# Mutating a nanobody against a Methanosarcinales nucleotidyltransferase domain

A phenylalanine on a helix of the target faced the starting nanobody, with another phenylalanine, a tryptophan and a tyrosine nearby. The target was a polymerase beta nucleotidyltransferase domain-containing protein from Methanosarcinales. Each outcome here came from scoring a predicted complex, so structures and outcomes alike were computed rather than measured.

Target sequence: MISKNDKLLILKYAKKYKLTRVILFGSSSERTDANDIDIGVIGLAPESFFDFCWELYRDLSKPLDVIDLSKDCLFNKLVKRDGVVLYG

Starting nanobody: QVQLQESGGGLVQAGGSLRLSCAASEHTLIRLLSGWFRQAPGKEREFVAAIMWSRGSTYYADSVKGRFTISRDNAKRTQYLQMSSLKPEDTAVYYCAAFYRRYDPDYPNPEKYWGQGTQVTVSS

In silico complex, binder last:
């Protein structure tokens, strides 16, 4: 689970960068003692990737890990199936 | 003060290959994100590629997709840009960039760093 403030920050930047979907996955979706915040994103323009990550790394309470869910692979299918939708 | 140093640039003929590397001056930092940008004369700096250190997830600009590969070596704490099928349009100064943090679970404090740049020139 992630804090309400961290969730609001993720929603803020998902809107700013016009993302289609954000999915929380990994241990942060299930446990409060997770070391990282793991999100999958759909719709993030490649040229915006660094700025998106920087703003979240700066503001979140825990380190961010981002994956691009637009690629069609088994791991991404599992994240889409089992993750917690935060946005979209 | 952390400094990023690029290496591997140079002059190459069209269709050729180069491998750029980027290393940080300090080894005690937690690596979060590494990437490459490039700037041709008279143009804005543009994104080329990025890699997340945790899972190795990669991102590429459309103009280099399929020709460039970004990778990392966790043991050497170095990231690489393998450039293949080079075109004269790839001529630019290439800058590595990185987000690092110091370990502090109560006060994460990421820092953004840029390298000084390395020239890549692709002759026709």
């Amino acid at each position: 689970m992630i804090s309400k403030n961290d969730k609001l920050l993720i929603l803020k930047y998902a809107k700013k960068y016009k993302l289609t979907r954000v999915i929380l996955f990994g241990s942060s979706s299930e446990r409060t003692d997770a070391n990282d915040i793991d999100i999958g994103v759909i719709g993030l323009a490649p040229e915006s990737f660094f700025d998106f990550c920087w703003e979240l790394y700066r503001d979140l309470s825990k380190p961010l890990d981002v994956i691009d869910l637009s690629k069609d692979c088994l791991f991404n299918k599992l994240v889409k199936r089992d993750g917690v939708v935060l946005y979209g | 003060q952390v400094q990023l140093q690029e290496s591997g640039g140079g002059l190459v003929q069209a269709g050729g290959s180069l491998r750029l590397s980027c290393a940080a001056s300090e080894h005690t930092l937690i690596r979060l994100l590494s990437g490459w940008f490039r700037q041709a004369p008279g143009k804005e700096r543009e994104f080329v590629a990025a890699i997340m250190w945790s899972r190795g997830s990669t991102y590429y600009a459309d103009s280099v997709k399929g020709r460039f590969t970004i990778s990392r070596d966790n043991a050497k704490r170095t990231q690489y840009l393998q450039m293949s099928s080079l075109k004269p349009e790839d001529t630019a100064v290439y800058y590595c960039a990185a987000f690092y943090r110091r370990y502090d679970p109560d006060y994460p404090n990421p820092e953004k760093y840029w390298g000084q740049g390395t020239q890549v020139t692709v002759s026709s």

Numbering ran sequentially along each chain, without an antibody scheme. That first phenylalanine, target Phe50, was surrounded by binder Leu33, Phe37, Phe47, Ala50, Ala97 and Phe99. Further along the helix, target Trp54 and Tyr57 met the binder's CDR3 loop. Beside the helix, a target strand running from Asp65 to Asp68 met CDR2, including binder Met52, Arg55 and Tyr59. This design served as the first running best.

## Trial 1: S34W/A50Y/F99Y

S34W/A50Y/F99Y scored far below the running best. All three binder positions had touched target Phe50, though Ser34 only lightly. Enlarging them together may have crowded that ring, but the mutant could not be placed reliably on the target, and no single mutation could be blamed.

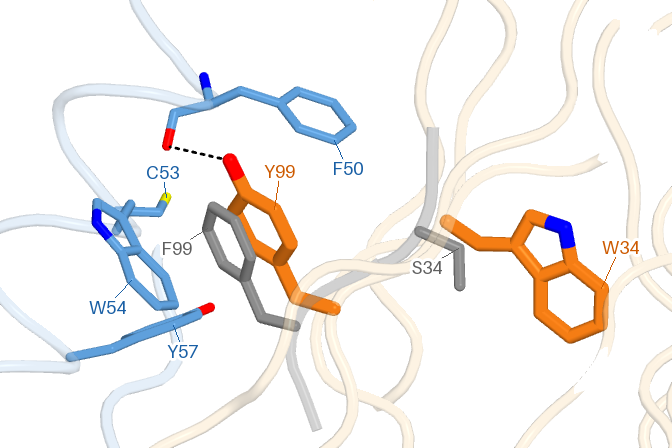
Binder mutations F99Y and S34W near target Phe50, Cys53, Trp54 and Tyr57, with old side chains in gray, new ones in orange and target residues in blue. Each close-up shows one of several predicted models, with close polar atoms joined by dashes; the text follows the consensus of the predictions, so the two can differ.

## Trial 2: A50R

A50R alone scored far below the running best and gave no trustworthy model of the complex. Binder Ala50 had rested its methyl group against target Phe49 and Phe50. A long, charged arginine was probably hard to accommodate there, since burying a charge without a partner is costly.

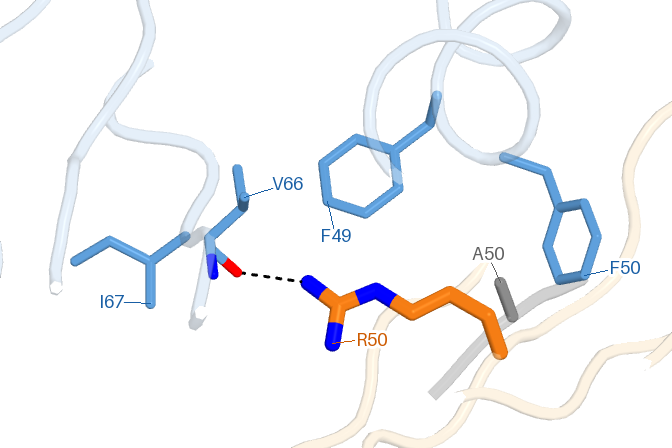
Binder mutation A50R beside target Phe49, Phe50, Val66 and Ile67.

## Trial 3: Y59L/F99Y

With Y59L/F99Y, the design scored below the running best. Binder Tyr59 had hydrogen-bonded to the backbone of target Val66 and Asp68. Leucine still packed in this area but had no hydroxyl to make those bonds. Meanwhile, binder Tyr99 lacked the old contact with target Cys53, so either mutation could have contributed.

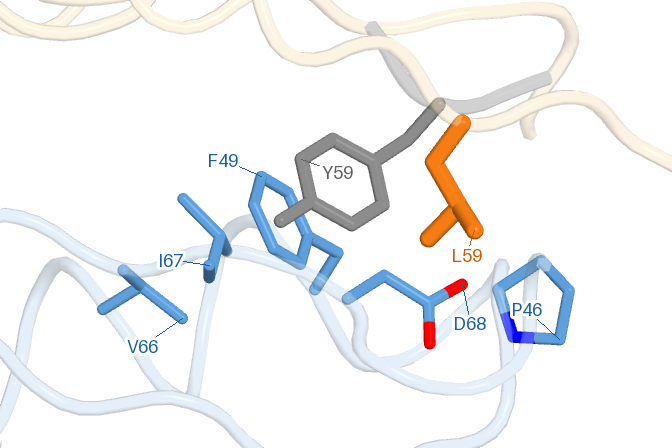
Binder mutation Y59L with target Pro46, Phe49, Val66, Ile67 and Asp68.

## Trial 4: F99Y

By itself, F99Y scored below the running best. The new ring stayed against target Phe50 and Trp54 but lost Cys53 and Tyr57, and binder Leu33 also parted from target Cys53. Tyrosine adds only a hydroxyl, which suggested that this hydrophobic spot poorly tolerated the extra length or polarity.

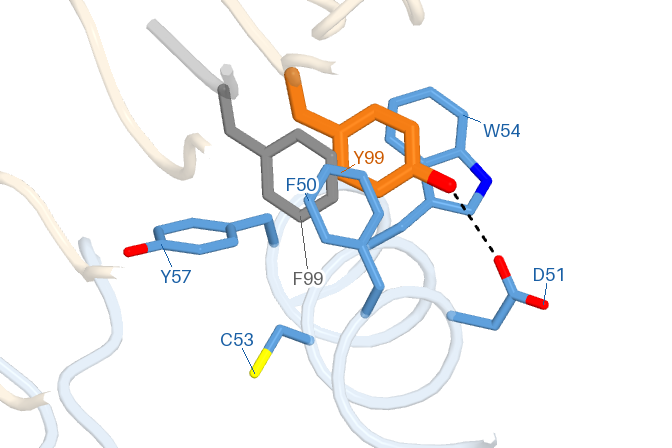
Binder mutation F99Y among target Phe50, Cys53, Trp54 and Tyr57.

## Trial 5: Y59D/F99L

Y59D/F99L scored far below the running best, and its position on the target was uncertain. Aspartate removed the ring of binder Tyr59 and may have been repelled by nearby target Asp68. The effect of leucine at binder position 99 could not be separated from this.

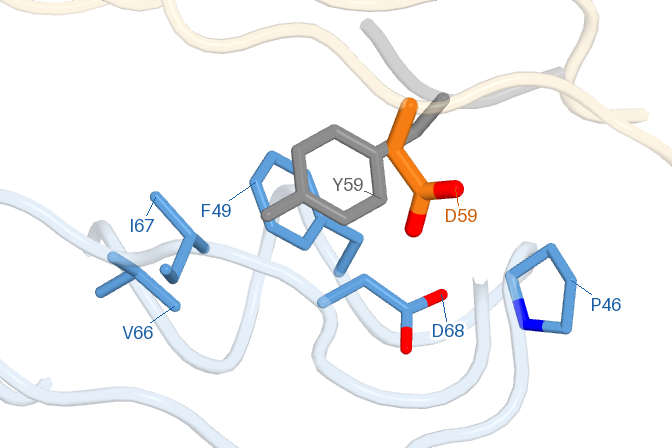
Binder mutation Y59D near target Phe49, Val66, Ile67 and Asp68.

## Trial 6: L33N/F99L

The pair L33N/F99L scored below the running best, and the binder shifted. Binder Leu33 had packed against target Phe49, Phe50 and Cys53, whereas polar asparagine only grazed the latter two. Binder positions 32 and 99 both lost target Tyr57, although binder Arg101 picked it up. Poorer hydrophobic cover of the helix was a plausible cause.

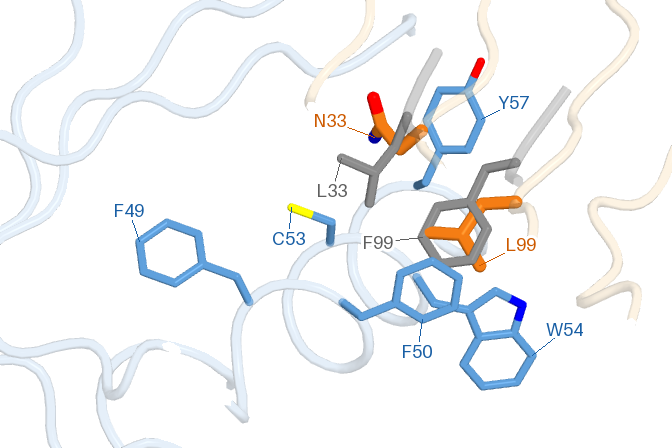
Binder mutations F99L and L33N facing target Phe49, Phe50, Cys53, Trp54 and Tyr57.

## Trial 7: L33V/G35R

L33V/G35R scored far below the running best, leaving no dependable complex to inspect. Binder Gly35 had lain just within reach of target Phe50, so an arginine there may have had no room. Valine also shortened binder position 33, another possible cost.

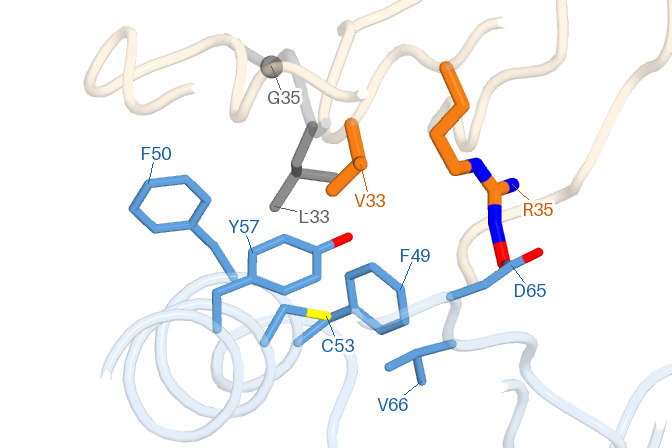
Binder mutations L33V and G35R near target Phe49, Phe50, Cys53 and Tyr57.

## Trial 8: G35Y/S57L

The G35Y/S57L mutant scored far below the running best and could not be positioned with confidence. Binder Gly35 had brushed target Phe50, and binder Ser57 had brushed target Val66 and Ile67. Both bulky replacements of the glycine had now fared badly, consistent with crowding, though neither was tested alone.

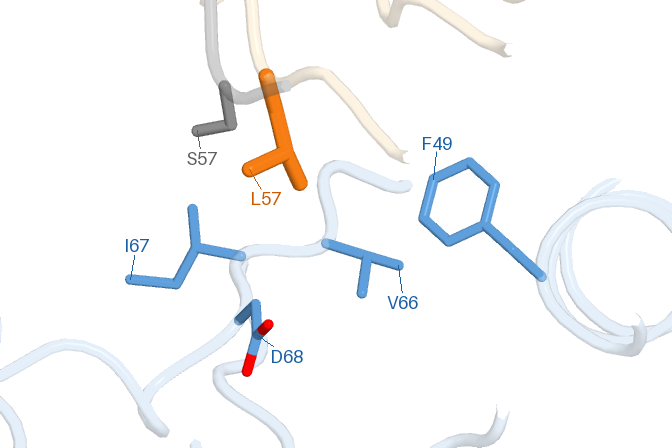
Binder mutation S57L beside target Phe49, Val66, Ile67 and Asp68.

## Trial 9: L32I

L32I scored about level with the running best and was not kept. Isoleucine lay against target Tyr57 as leucine had, while binder Met52 lost its contact with target Val66. Either aliphatic shape seemed adequate beside this ring.

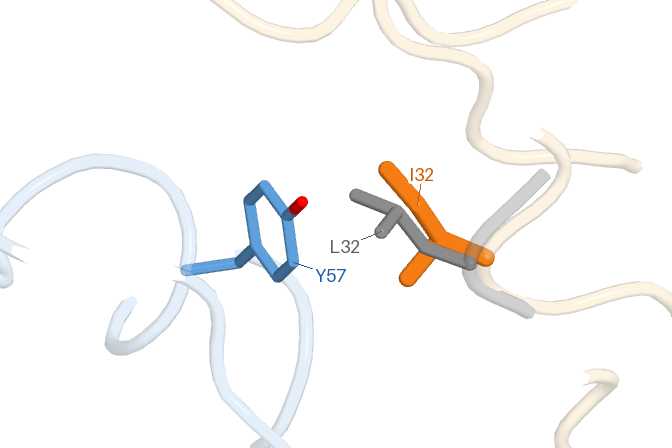
Binder mutation L32I next to target Tyr57.

## Trial 10: L33I/M52K

Together, L33I/M52K scored below the running best. Binder Lys52 gained a salt bridge to target Asp65 and a hydrogen bond to the backbone of target Val66. However, binder Ile33 no longer reached target Phe49, and binder Ala50 lost target Phe50. The new polar contacts may not have repaid the lost packing, or the cost of stripping water from lysine.

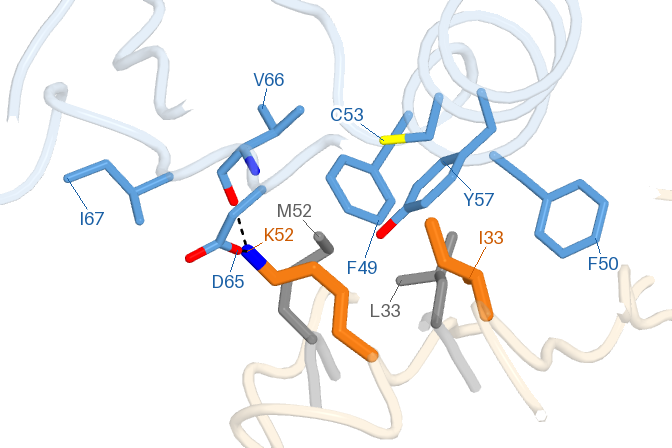
Binder mutations M52K and L33I with target Phe49, Phe50, Cys53, Asp65 and Val66.

## Trial 11: F99I

F99I scored above the running best, which until then had remained the starting design, and was carried forward. Binder Ile99 kept target Phe50, Trp54 and Tyr57 but gave up Cys53, while binder Phe47 and Ala50 lost target Phe50. These losses did not explain the gain. A compact, branched, nonpolar side chain may simply have fitted more comfortably among the target's rings.

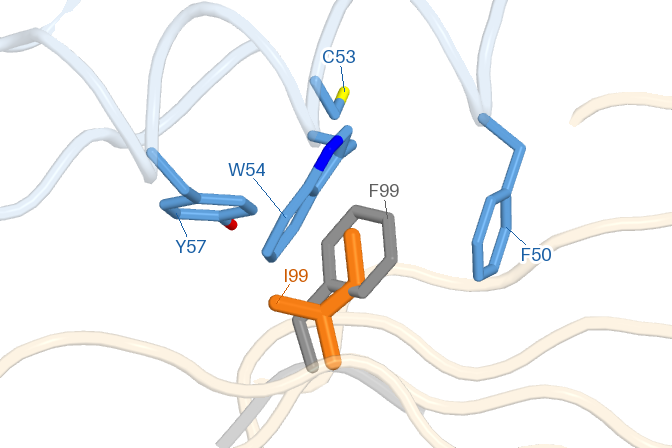
Binder mutation F99I among target Phe50, Cys53, Trp54 and Tyr57.

## Trial 12: Y107D/N109K

Y107D/N109K scored much the same as the running best and was set aside. Neither CDR3 position made a lasting contact with the target before or after, which probably explained why two new charges mattered so little.

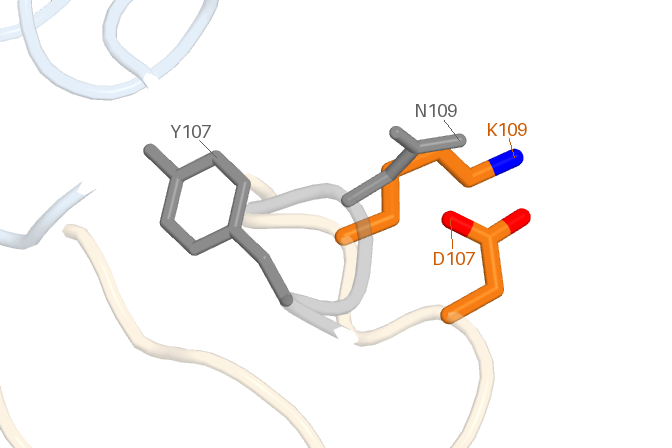
Binder mutations Y107D and N109K, with the old binder laid onto the new pose and no target residue close enough to draw.

## Trial 13: M52Q/P110G

M52Q/P110G scored above the running best and replaced it. Binder Gln52 kept target Phe49 and traded methionine's other packing for a hydrogen bond to the backbone of target Val66. Binder Gly110 gave up proline's contacts with target Trp54, Tyr57 and Arg58 for a backbone-to-backbone hydrogen bond with Tyr57. Glycine is flexible and has the backbone NH that proline lacks, and either feature might have allowed this.

The binder also shifted, bringing its Phe47 and Ala50 back onto target Phe50 while its Ser54 lost a hydrogen bond to target Asp65. This trial alone could not divide the credit between the mutations.

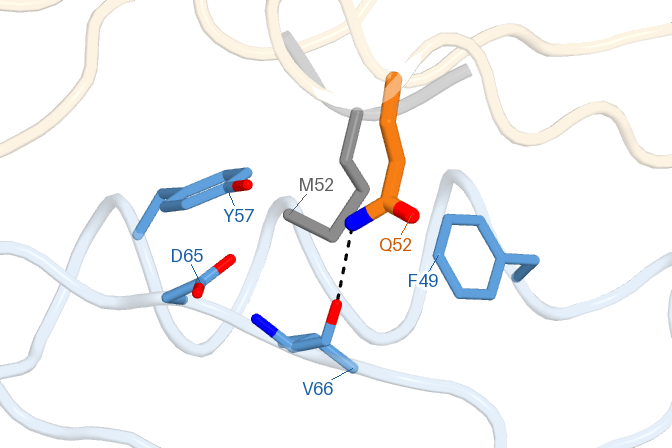
Binder mutation M52Q near target Phe49, Tyr57, Asp65 and Val66.

## Trial 14: T28D

T28D scored below the running best. Binder position 28 had no consistent target contact as either residue, and the only difference was an added contact between binder Phe47 and target Pro46. The contacts left this drop unexplained.

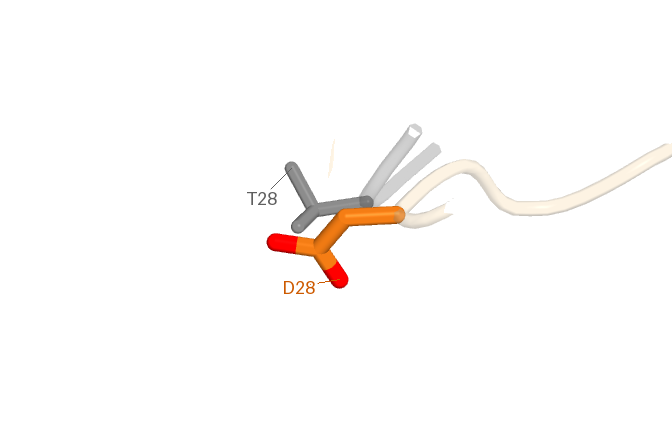
Binder mutation T28D, with no target residue near enough to be shown.

## Trial 15: S34F

With S34F, the design scored roughly even with the running best, so serine stayed. Despite its size, phenylalanine only skimmed target Phe50, as serine had. The added bulk probably pointed away from the interface.

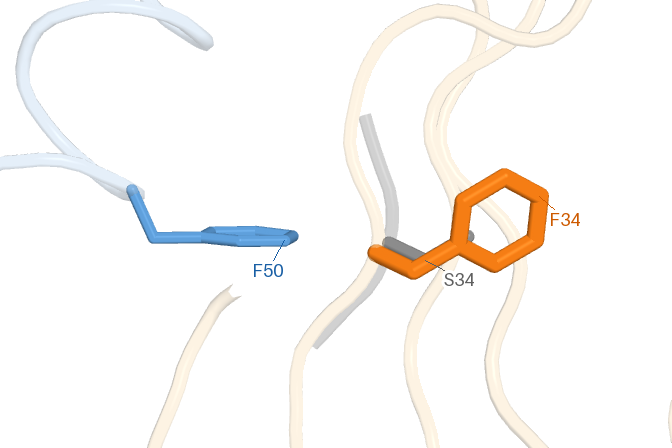
Binder mutation S34F and target Phe50.

## Trial 16: A50Y/Y59D/G110F

The combination A50Y/Y59D/G110F scored below the running best. Binder Tyr50 found room against target Pro46 and Phe49 but left target Phe50. Binder Asp59 lost target Phe49 and sat near the like charge of target Asp68. Binder Phe110 packed against target Tyr57 and Pro63 without glycine's backbone hydrogen bond. Each mutation thus carried a plausible cost.

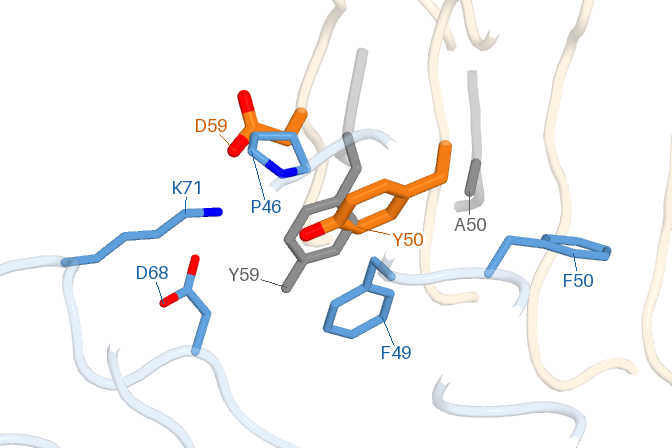
Binder mutations Y59D and A50Y with target Pro46, Phe49, Phe50 and Asp68.

## Trial 17: L32F/K112E

L32F/K112E scored far below the running best. Binder Phe32 reached target Cys53 as well as Tyr57, but binder Leu33 lost that tyrosine and binder Pro108 lost target Pro63. Binder Lys112 had lain against target Phe50 and Trp54, whereas glutamate kept only Trp54. The larger ring may have disturbed its neighbours, or the carboxylate may have suited the aromatic surface poorly.

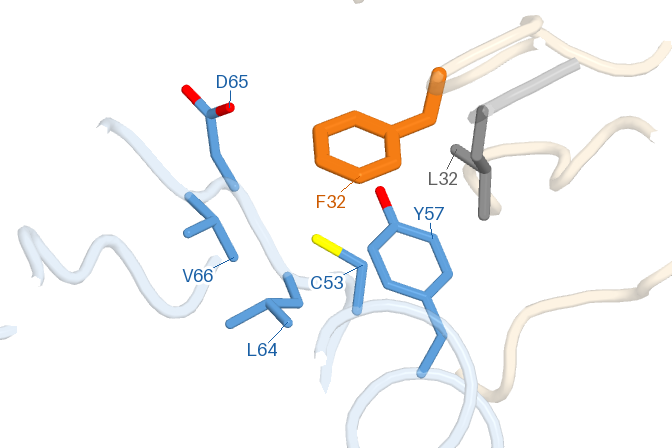
Binder mutation L32F near target Cys53, Tyr57, Leu64, Asp65 and Val66.

## Trial 18: S54D/N109K/K112L

S54D/N109K/K112L scored above the running best, and all three mutations were kept. Binder Leu112 covered target Phe50 and Trp54 as lysine had, but without a charge, which may have suited those rings. Binder Asn109 had by now come to hydrogen-bond with the backbone of target Arg58 and Leu60, and lysine bonded instead to that of target Asp59 and Leu60. Binder position 54 made no persistent contact either way. The source of the gain was not isolated.

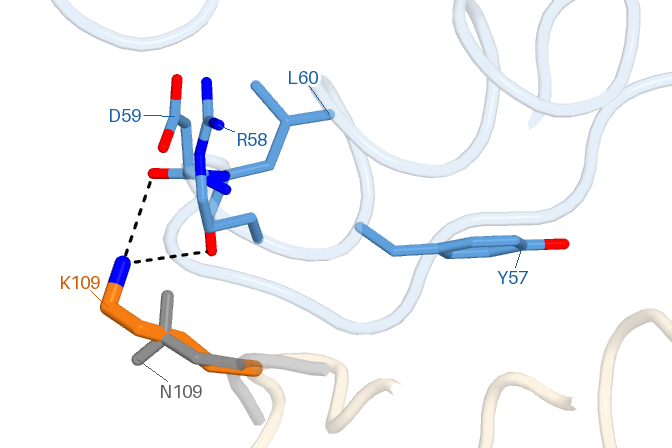
Binder mutation N109K beside target Tyr57, Arg58, Asp59 and Leu60.

## Trial 19: Q52M

The reversion Q52M scored below the running best, so glutamine stayed. Methionine still touched target Phe49 but lost the hydrogen bond to the backbone of target Val66, and packing gained elsewhere did not compensate. This isolated a benefit of binder Gln52, most likely from its amide pairing with the strand.

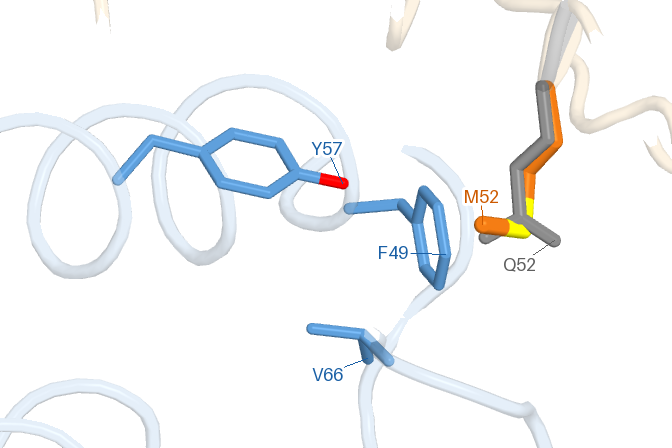
Binder mutation Q52M with target Phe49, Tyr57 and Val66.

## The overall best

The design from trial 18 was the overall best, carrying M52Q/S54D/F99I/N109K/P110G/K112L. It scored far above the start, and its interface was predicted with confidence.

Final nanobody: QVQLQESGGGLVQAGGSLRLSCAASEHTLIRLLSGWFRQAPGKEREFVAAIQWDRGSTYYADSVKGRFTISRDNAKRTQYLQMSSLKPEDTAVYYCAAIYRRYDPDYPKGELYWGQGTQVTVSS

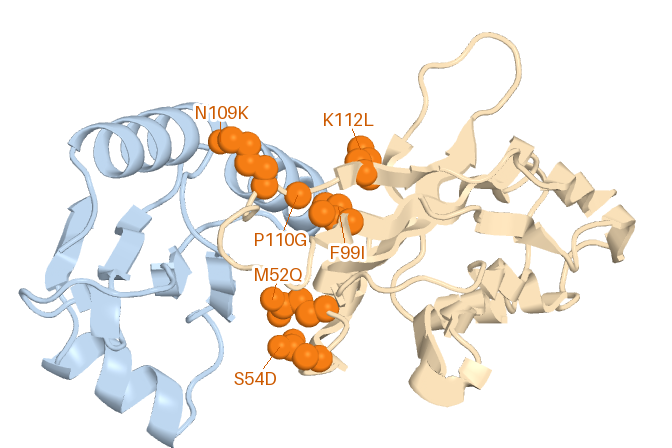
The whole final complex, with the target in pale blue, the binder in pale orange and side chains that differ from the start as orange spheres.

## What this target wanted from a binder

The predictions favored nonpolar cover for the target's aromatic helix. Binder Leu33, Phe37, Phe47, Ala50 and Ala97 enclosed target Phe50, binder Ile99 and Leu112 spanned it and target Trp54, and binder Leu32 met target Tyr57. The clearest preference here was at binder position 99, where isoleucine scored above phenylalanine and tyrosine below it. Position 32 accepted leucine or isoleucine, while support for Leu112 came only from a combined change.

Around that patch, the predictions favored hydrogen bonds to the target's backbone. Neutral Gln52 in the binder had the most direct support, with Gly110 and Lys109 adopted alongside other mutations. Binder Arg55 kept its salt bridge to target Asp65, and binder Tyr59 lay across target Pro46, Phe49 and Asp68.

The predictions argued against arginine at binder position 50 and, for no evident reason, aspartate at 28. Less certainly, because the mutations came in groups, they also disfavored bulk at 35 or 50, replacing Leu33 or Tyr59, an acid facing target Asp68, and the pairing of binder Phe32 with Glu112.